User: The target is an ArsR family transcriptional regulator from Thermoproteaceae: MSKPSFPLHYVIYQYLKMKKESSIKDLMQALKAFGYENVDEGEVLRVLMRLELNGLVAVSTDRKYKYYIKLRQ

The starting design is an antibody Fv: VH: EVQLVQSGAEVKKPGSSVKVSCKASGGSVSRMAISWVRQAPGQGLEWMGVIIPMLGLTNYAQKFQGRVTITADESTSTAYMELSSLRSEDTAVYYCARHASDGDALPSWGQGTLVTVSS VL: NFMLTQPHSVSESPGKTVTISCTRSSGSIVANGVQWYQQRPGSAPTTVIYENSKRPSGVPDRFSGSIDSSSNSASLTISGLKTEDEADYYCQSVEIKLSITVFGGGTKLTVL

The predicted pose of the binder on its target:
Amino acid sequence: MSKPSFPLHYVIYQYLKMKKESSIKDLMQALKAFGYENVDEGEVLRVLMRLELNGLVAVSTDRKYKYYIKLRQ
Amino acid sequence: EVQLVQSGAEVKKPGSSVKVSCKASGGSVSRMAISWVRQAPGQGLEWMGVIIPMLGLTNYAQKFQGRVTITADESTSTAYMELSSLRSEDTAVYYCARHASDGDALPSWGQGTLVTVSS
Amino acid sequence: NFMLTQPHSVSESPGKTVTISCTRSSGSIVANGVQWYQQRPGSAPTTVIYENSKRPSGVPDRFSGSIDSSSNSASLTISGLKTEDEADYYCQSVEIKLSITVFGGGTKLTVL
Repeated sequence: MSKPSFPLHYVIYQYLKMKKESSIKDLMQALKAFGYENVDEGEVLRVLMRLELNGLVAVSTDRKYKYYIKLRQ
Repeated sequence: EVQLVQSGAEVKKPGSSVKVSCKASGGSVSRMAISWVRQAPGQGLEWMGVIIPMLGLTNYAQKFQGRVTITADESTSTAYMELSSLRSEDTAVYYCARHASDGDALPSWGQGTLVTVSS
Repeated sequence: NFMLTQPHSVSESPGKTVTISCTRSSGSIVANGVQWYQQRPGSAPTTVIYENSKRPSGVPDRFSGSIDSSSNSASLTISGLKTEDEADYYCQSVEIKLSITVFGGGTKLTVL
């Protein structure tokens, strides 16, 4: 699949609207399958923080450095 | 580098429709996000809508909902904007613009297409 | 929907500094970000600031952008004004939830 040439937040928010919730690991696998071959976790987290500040998702943290995301209604 | 080339100026009558094309080179429109923005004479920039073909996503400004249709043709790498039920206040320069791959800037713009709606 | 409010016009002398404001009516300007465009007559807009404060290649460092979360506003600052800076300037932001883009009303900069 060819590399997308548009902002990552479109893909992440559409994925979360479809899945309702996801681990960061599952999200990153989905992004790679969509064509973001070398997606950086830091970039993904920055987008997730934008979504959370907008009240669109809730990000919870695991003390073992895992993130879990739930779509807010 | 992506370049966007638009179709030529048009003169239309009230009640008709116009379809403006935007051909992308240096990349495939199917992998882009393309917005349409218009500017009436002496006025500001007005966002009309966006298409993101890979996501099956098309979204329009509320003002244009029901009158605007944005499409893309992968085989010609061309986006289209069609505005129906034209009125004199639709006289404007219509731009297509590509979204950046990172962030929300519009780094590439077409040259603009003047659409004049007159009796 | 939200609005971005800019002054209609600003003017200043060559060599001086001007600041153009952009206030977002609802939703966080910090969370959604701001871009700034310069438009000269008869031309398409060009980006002068993206992601709040970043300059594209070729944009002089006398152009700077900032964000103020307490007033939910952004500012474009142009120092060392030159006559070629005379143009219309637009801020732009997004509403991520709705996949929409909004431009401010525009500011005509006159360099006298």

How does it sit?

Expert: Binder residues carry VH or VL here, all others are the target's, and numbering is sequential along each chain. VH A33, I52, M54 and L55 gather around target F6, while VH R31 holds the nearby N-terminal loop. VH D104 and VL N32 make polar contacts around target R50, and VL I96 lies against H9 and R50. These structures and all outcomes are computed predictions, with nothing measured in a lab.

User: In which direction does VH M54W push binding?

Expert: Sharply downward, the prediction says. This CDR-H2 methionine nestles among target P4, F6 and F34. With tryptophan, no reliable pose emerges, possibly because the rigid rings are too bulky.

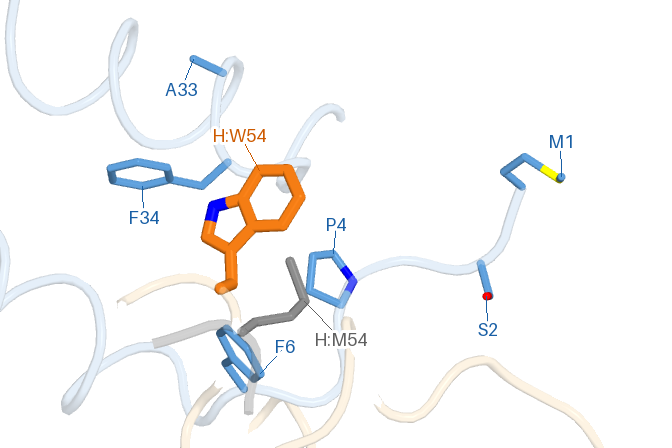
VH M54W near target P4, F6 and F34, with the old side chain gray, the new one orange and target residues blue. Each close-up shows one of several predicted models, with close polar atoms joined by dashes; the text goes by what most predictions agree on, which may be fewer bonds.

User: Does VH M54L help or hurt?

Expert: It hurts predicted binding. Leucine keeps the same partners, but VH L55 stops packing against Q14, while VH R31 gains a hydrogen bond to the S2 backbone. Flexible, unbranched methionine may fit this patch better.

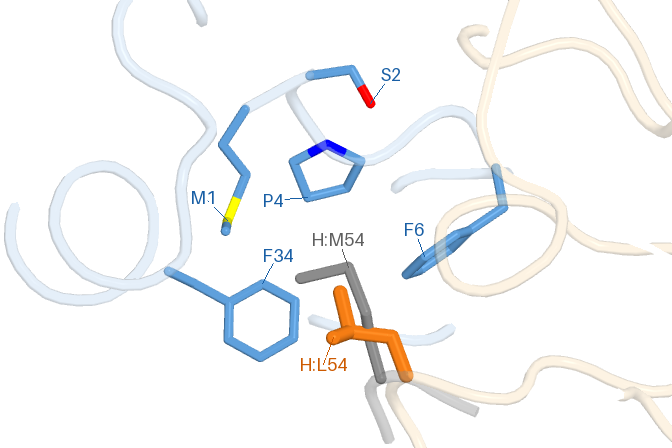
VH M54L beside target P4, F6 and F34.

User: Is VH L55T harmful or helpful?

Expert: Very harmful, by prediction. This CDR-H2 leucine touches target F6, Y10, V11, Q14 and F34, and the variant cannot be placed with confidence. Shorter, more polar threonine probably leaves that largely hydrophobic pocket underfilled.

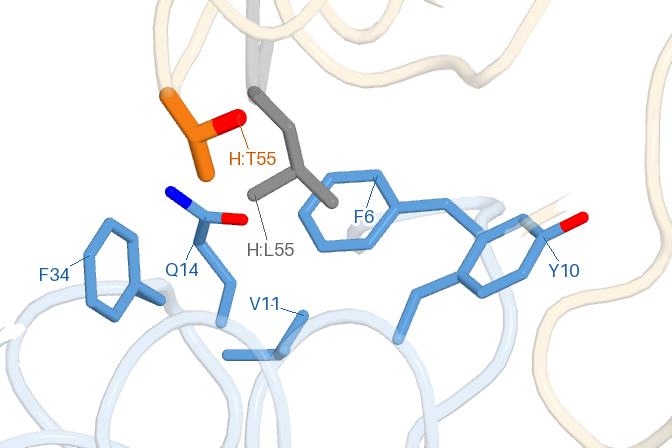
VH L55T among target F6, Y10, V11, Q14 and F34.

User: Weaker or stronger: the binder with VL N32K?

Expert: Much weaker, as modelled. Lysine keeps this CDR-L1 position's hydrogen bonds to target R50 and N54 and adds packing against N54. Although contacts appear elsewhere, VL A31 loses its backbone bond to R50 and VH L55 its packing against Q14. The contacts hardly explain so large a drop; positive charge beside R50 might.

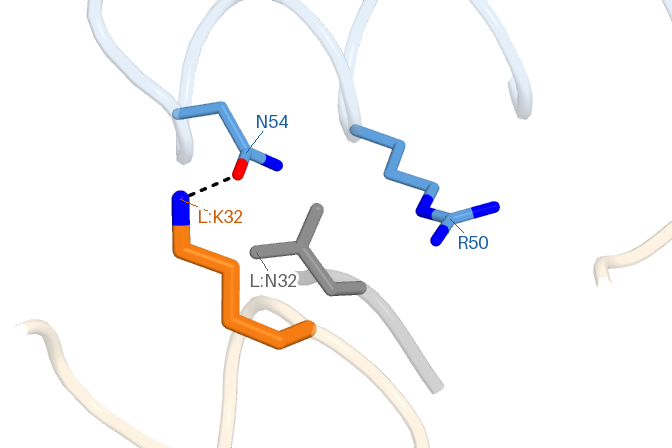
VL N32K beside target R50 and N54.

User: State how VH R31S, I52N and L57M together alter the interaction.

Expert: The predicted interaction is greatly diminished, with no dependable pose. Originally, VH R31 hydrogen-bonds to target S2, VH I52 rests on F6 and Y10, and VH L57 grazes Q14. Polar asparagine may suit those aromatic rings poorly, but no single change can be blamed.

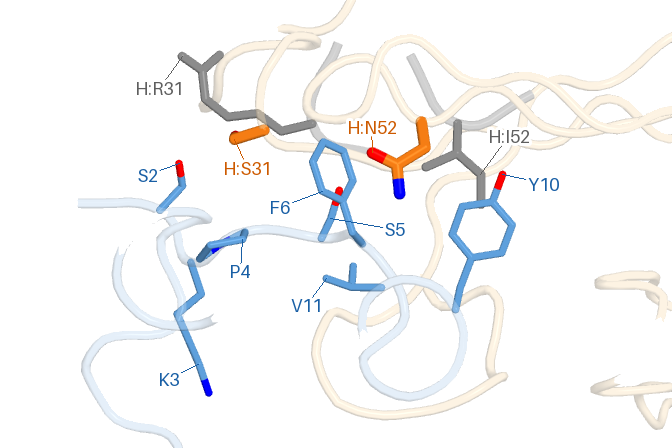
VH R31S and I52N near target S2, S5, F6 and Y10.

User: Which way does VH A100D push binding?

Expert: Downward, in the prediction. Both residues only brush target F6 and P7 from CDR-H3, and VH R31 gains contact with M1, so the contacts explain little. A charge near nonpolar residues may be costly.

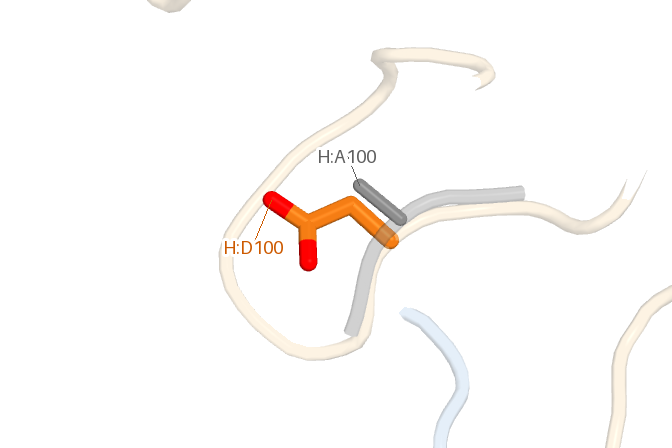
VH A100D, with no target residue close enough to draw.

User: Do VH A100L, VH D104E and VL N32D together help or hurt?

Expert: They are predicted to hurt badly, leaving the pose uncertain. VH D104 hydrogen-bonds to target H9 and forms a salt bridge with R50, a geometry that longer glutamate could upset. Extra bulk at VH 100 or the lost amide at VL 32 could also contribute.

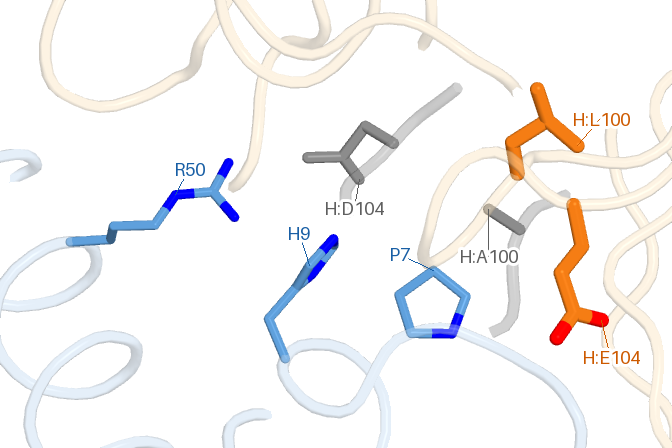
VH D104E and A100L laid onto the earlier design's pose, near target P7, H9 and R50.

User: Is VH M54R harmful or helpful?

Expert: Very harmful, the modelling suggests. Arginine gives up methionine's contact with P4 and merely skims F6 and F34. VH L55 loses its packing against Q14, though VH R98 gains a hydrogen bond to S5. A charged tip seems ill-suited to this oily patch.

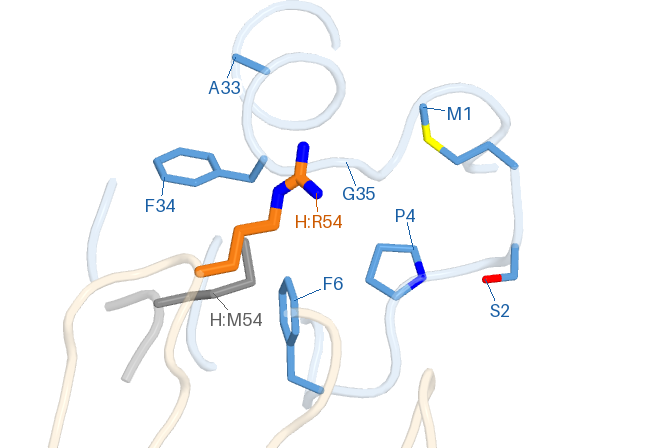
VH M54R near target P4, F6, F34 and G35.

User: Is the binder weaker or stronger with VH A33T?

Expert: It is expected to be far weaker, with no convincing pose. The CDR-H1 alanine sets its methyl against target F6, where a branched side chain may have no room.

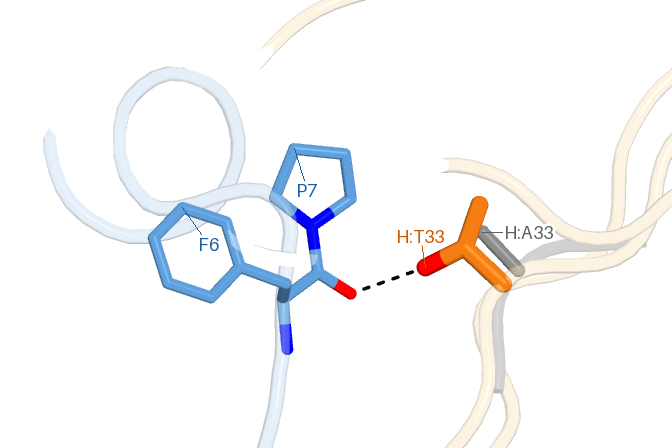
VH A33T beside target F6 and P7.

User: How do VH L55I, VH D104I and VL N32D alter the interaction?

Expert: The computed interaction is severely diminished, and no trustworthy pose remains. The changes reshape the side chain amid F6, Y10 and F34, remove the salt bridge to R50, and replace the amide facing N54. Their separate costs are unknown.

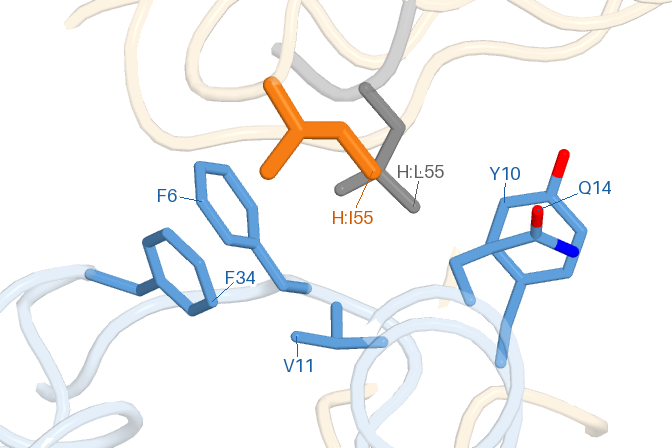
VH L55I among target F6, Y10, V11, Q14 and F34.

User: In which direction does VL G33P push binding?

Expert: Upward, as predicted, so this variant becomes the best design so far. Glycine has no consistent target contact, and proline only grazes R50. Neighbouring VL N32 trades its backbone hydrogen bond with R50 for a side-chain one, and VL I96 gains L51 and N54, while VH H99 and L55 lose packing against P7 and Q14, respectively. Proline may stiffen CDR-L1 in a useful shape.

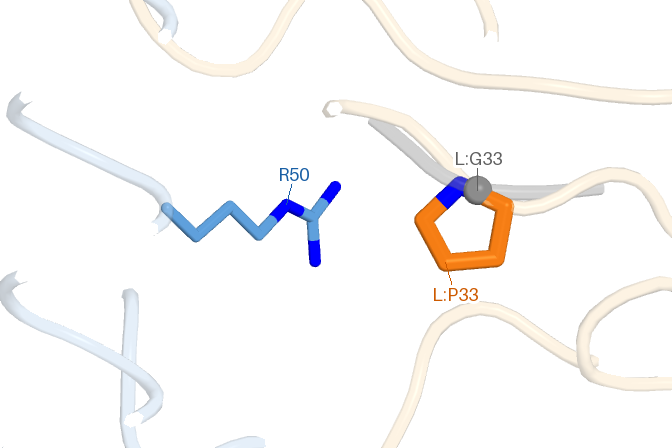
VL G33P beside target R50.

User: Does adding VL S99A help or hurt?

Expert: It helps predicted binding and is carried forward. Both residues rest against target Y10 from CDR-L3. VL I96 now reaches Y10 while leaving N54, and VH L55 regains packing against V11 and Q14. Dropping the hydroxyl plausibly gives the aromatic ring a better, nonpolar neighbour.

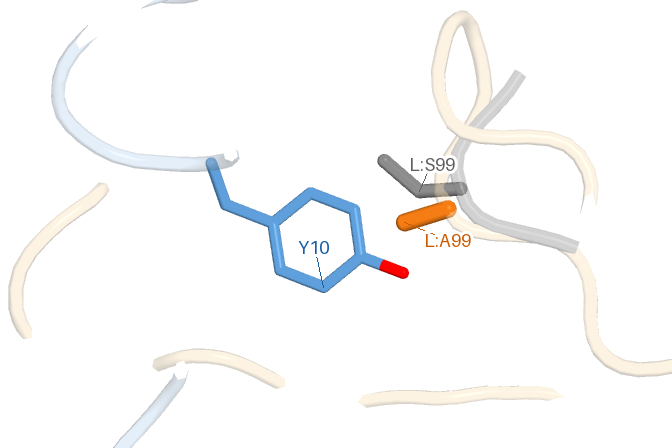
VL S99A beside target Y10.

User: Is adding VH S30R, H99L and G103S harmful or helpful?

Expert: Helpful, according to the prediction, and all three join the best design so far. In CDR-H3, VH L99 sits against target P7, which histidine only brushes in the preceding design. VH R30 and S103 make glancing contact with S2 and P7, respectively. Leucine suits proline's nonpolar ring, but no variant isolates its contribution.

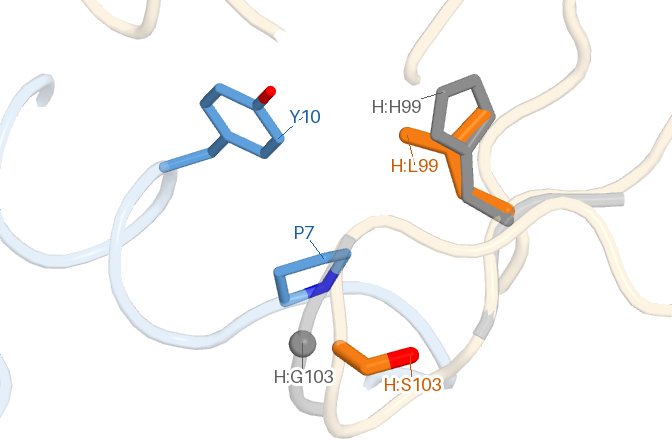
VH H99L and G103S near target P7 and Y10.

User: Weaker or stronger: that binder with VH I34L?

Expert: Neither; predicted binding is about the same, and the change is not kept. Neither of these similar side chains has a lasting target contact from this CDR-H1 position.

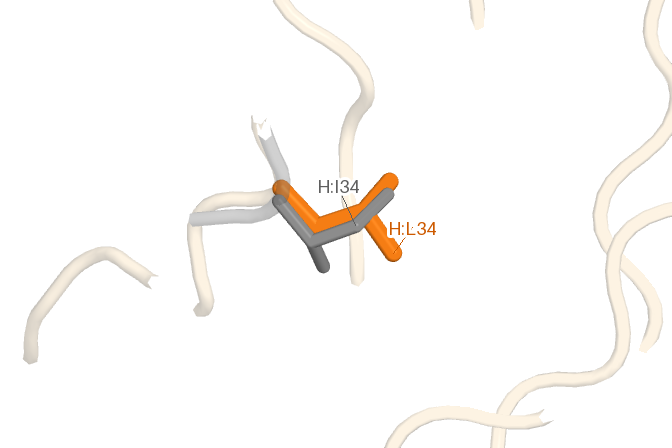
VH I34L, with no target residue near enough to show.

User: State how VL A31V alters the interaction.

Expert: It leaves the modelled interaction essentially unaltered, so alanine stays. Valine keeps the contact with target L53 and the backbone hydrogen bond to N54. It adds packing against N54 but loses the backbone bond to R50, perhaps an even trade.

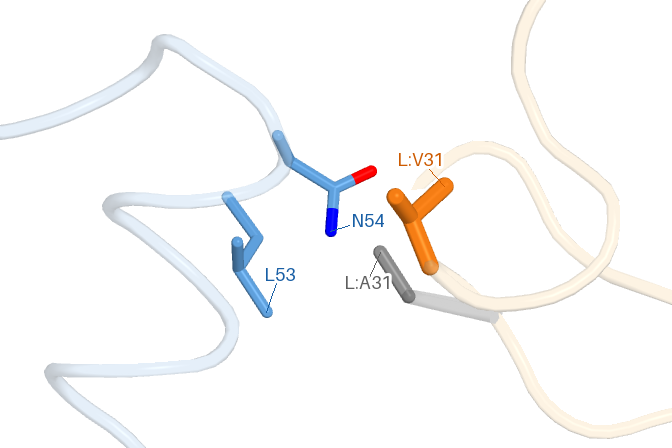
VL A31V beside target L53 and N54.

User: Which design is best overall?

Expert: The one with VL G33P and S99A plus VH S30R, H99L and G103S. It has a confident pose and is predicted to bind far better than the start.

Its sequence is: VH: EVQLVQSGAEVKKPGSSVKVSCKASGGSVRRMAISWVRQAPGQGLEWMGVIIPMLGLTNYAQKFQGRVTITADESTSTAYMELSSLRSEDTAVYYCARLASDSDALPSWGQGTLVTVSS VL: NFMLTQPHSVSESPGKTVTISCTRSSGSIVANPVQWYQQRPGSAPTTVIYENSKRPSGVPDRFSGSIDSSSNSASLTISGLKTEDEADYYCQSVEIKLAITVFGGGTKLTVL

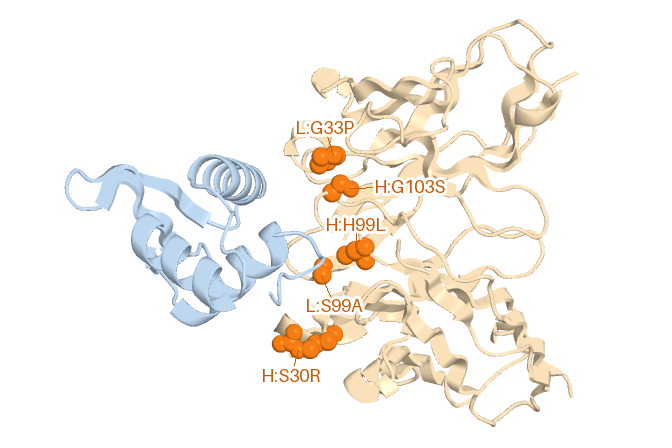
The final complex, with the target pale blue, the binder pale orange and side chains that differ from the start as orange spheres.

User: What does this target want from a binder?

Expert: The predictions favor closely fitted hydrophobic side chains around target F6, Y10 and F34: small VH A33, flexible VH M54 and leucine at VH 55, alongside VH I52. Around H9, R50 and N54, they favor neutral, hydrogen-bonding VL N32, with proline next to it, and acidic VH D104. They also prefer alanine at VL 99 against Y10, and possibly leucine at VH 99 against P7. The evidence for VH 52, 99 and 104 comes only from combined changes, and VL I96 packs broadly but is never varied.

They argue against bulk, branching or positive charge at VH 54, threonine at VH 33 or 55, aspartate at VH 100, and lysine at VL 32 beside target R50.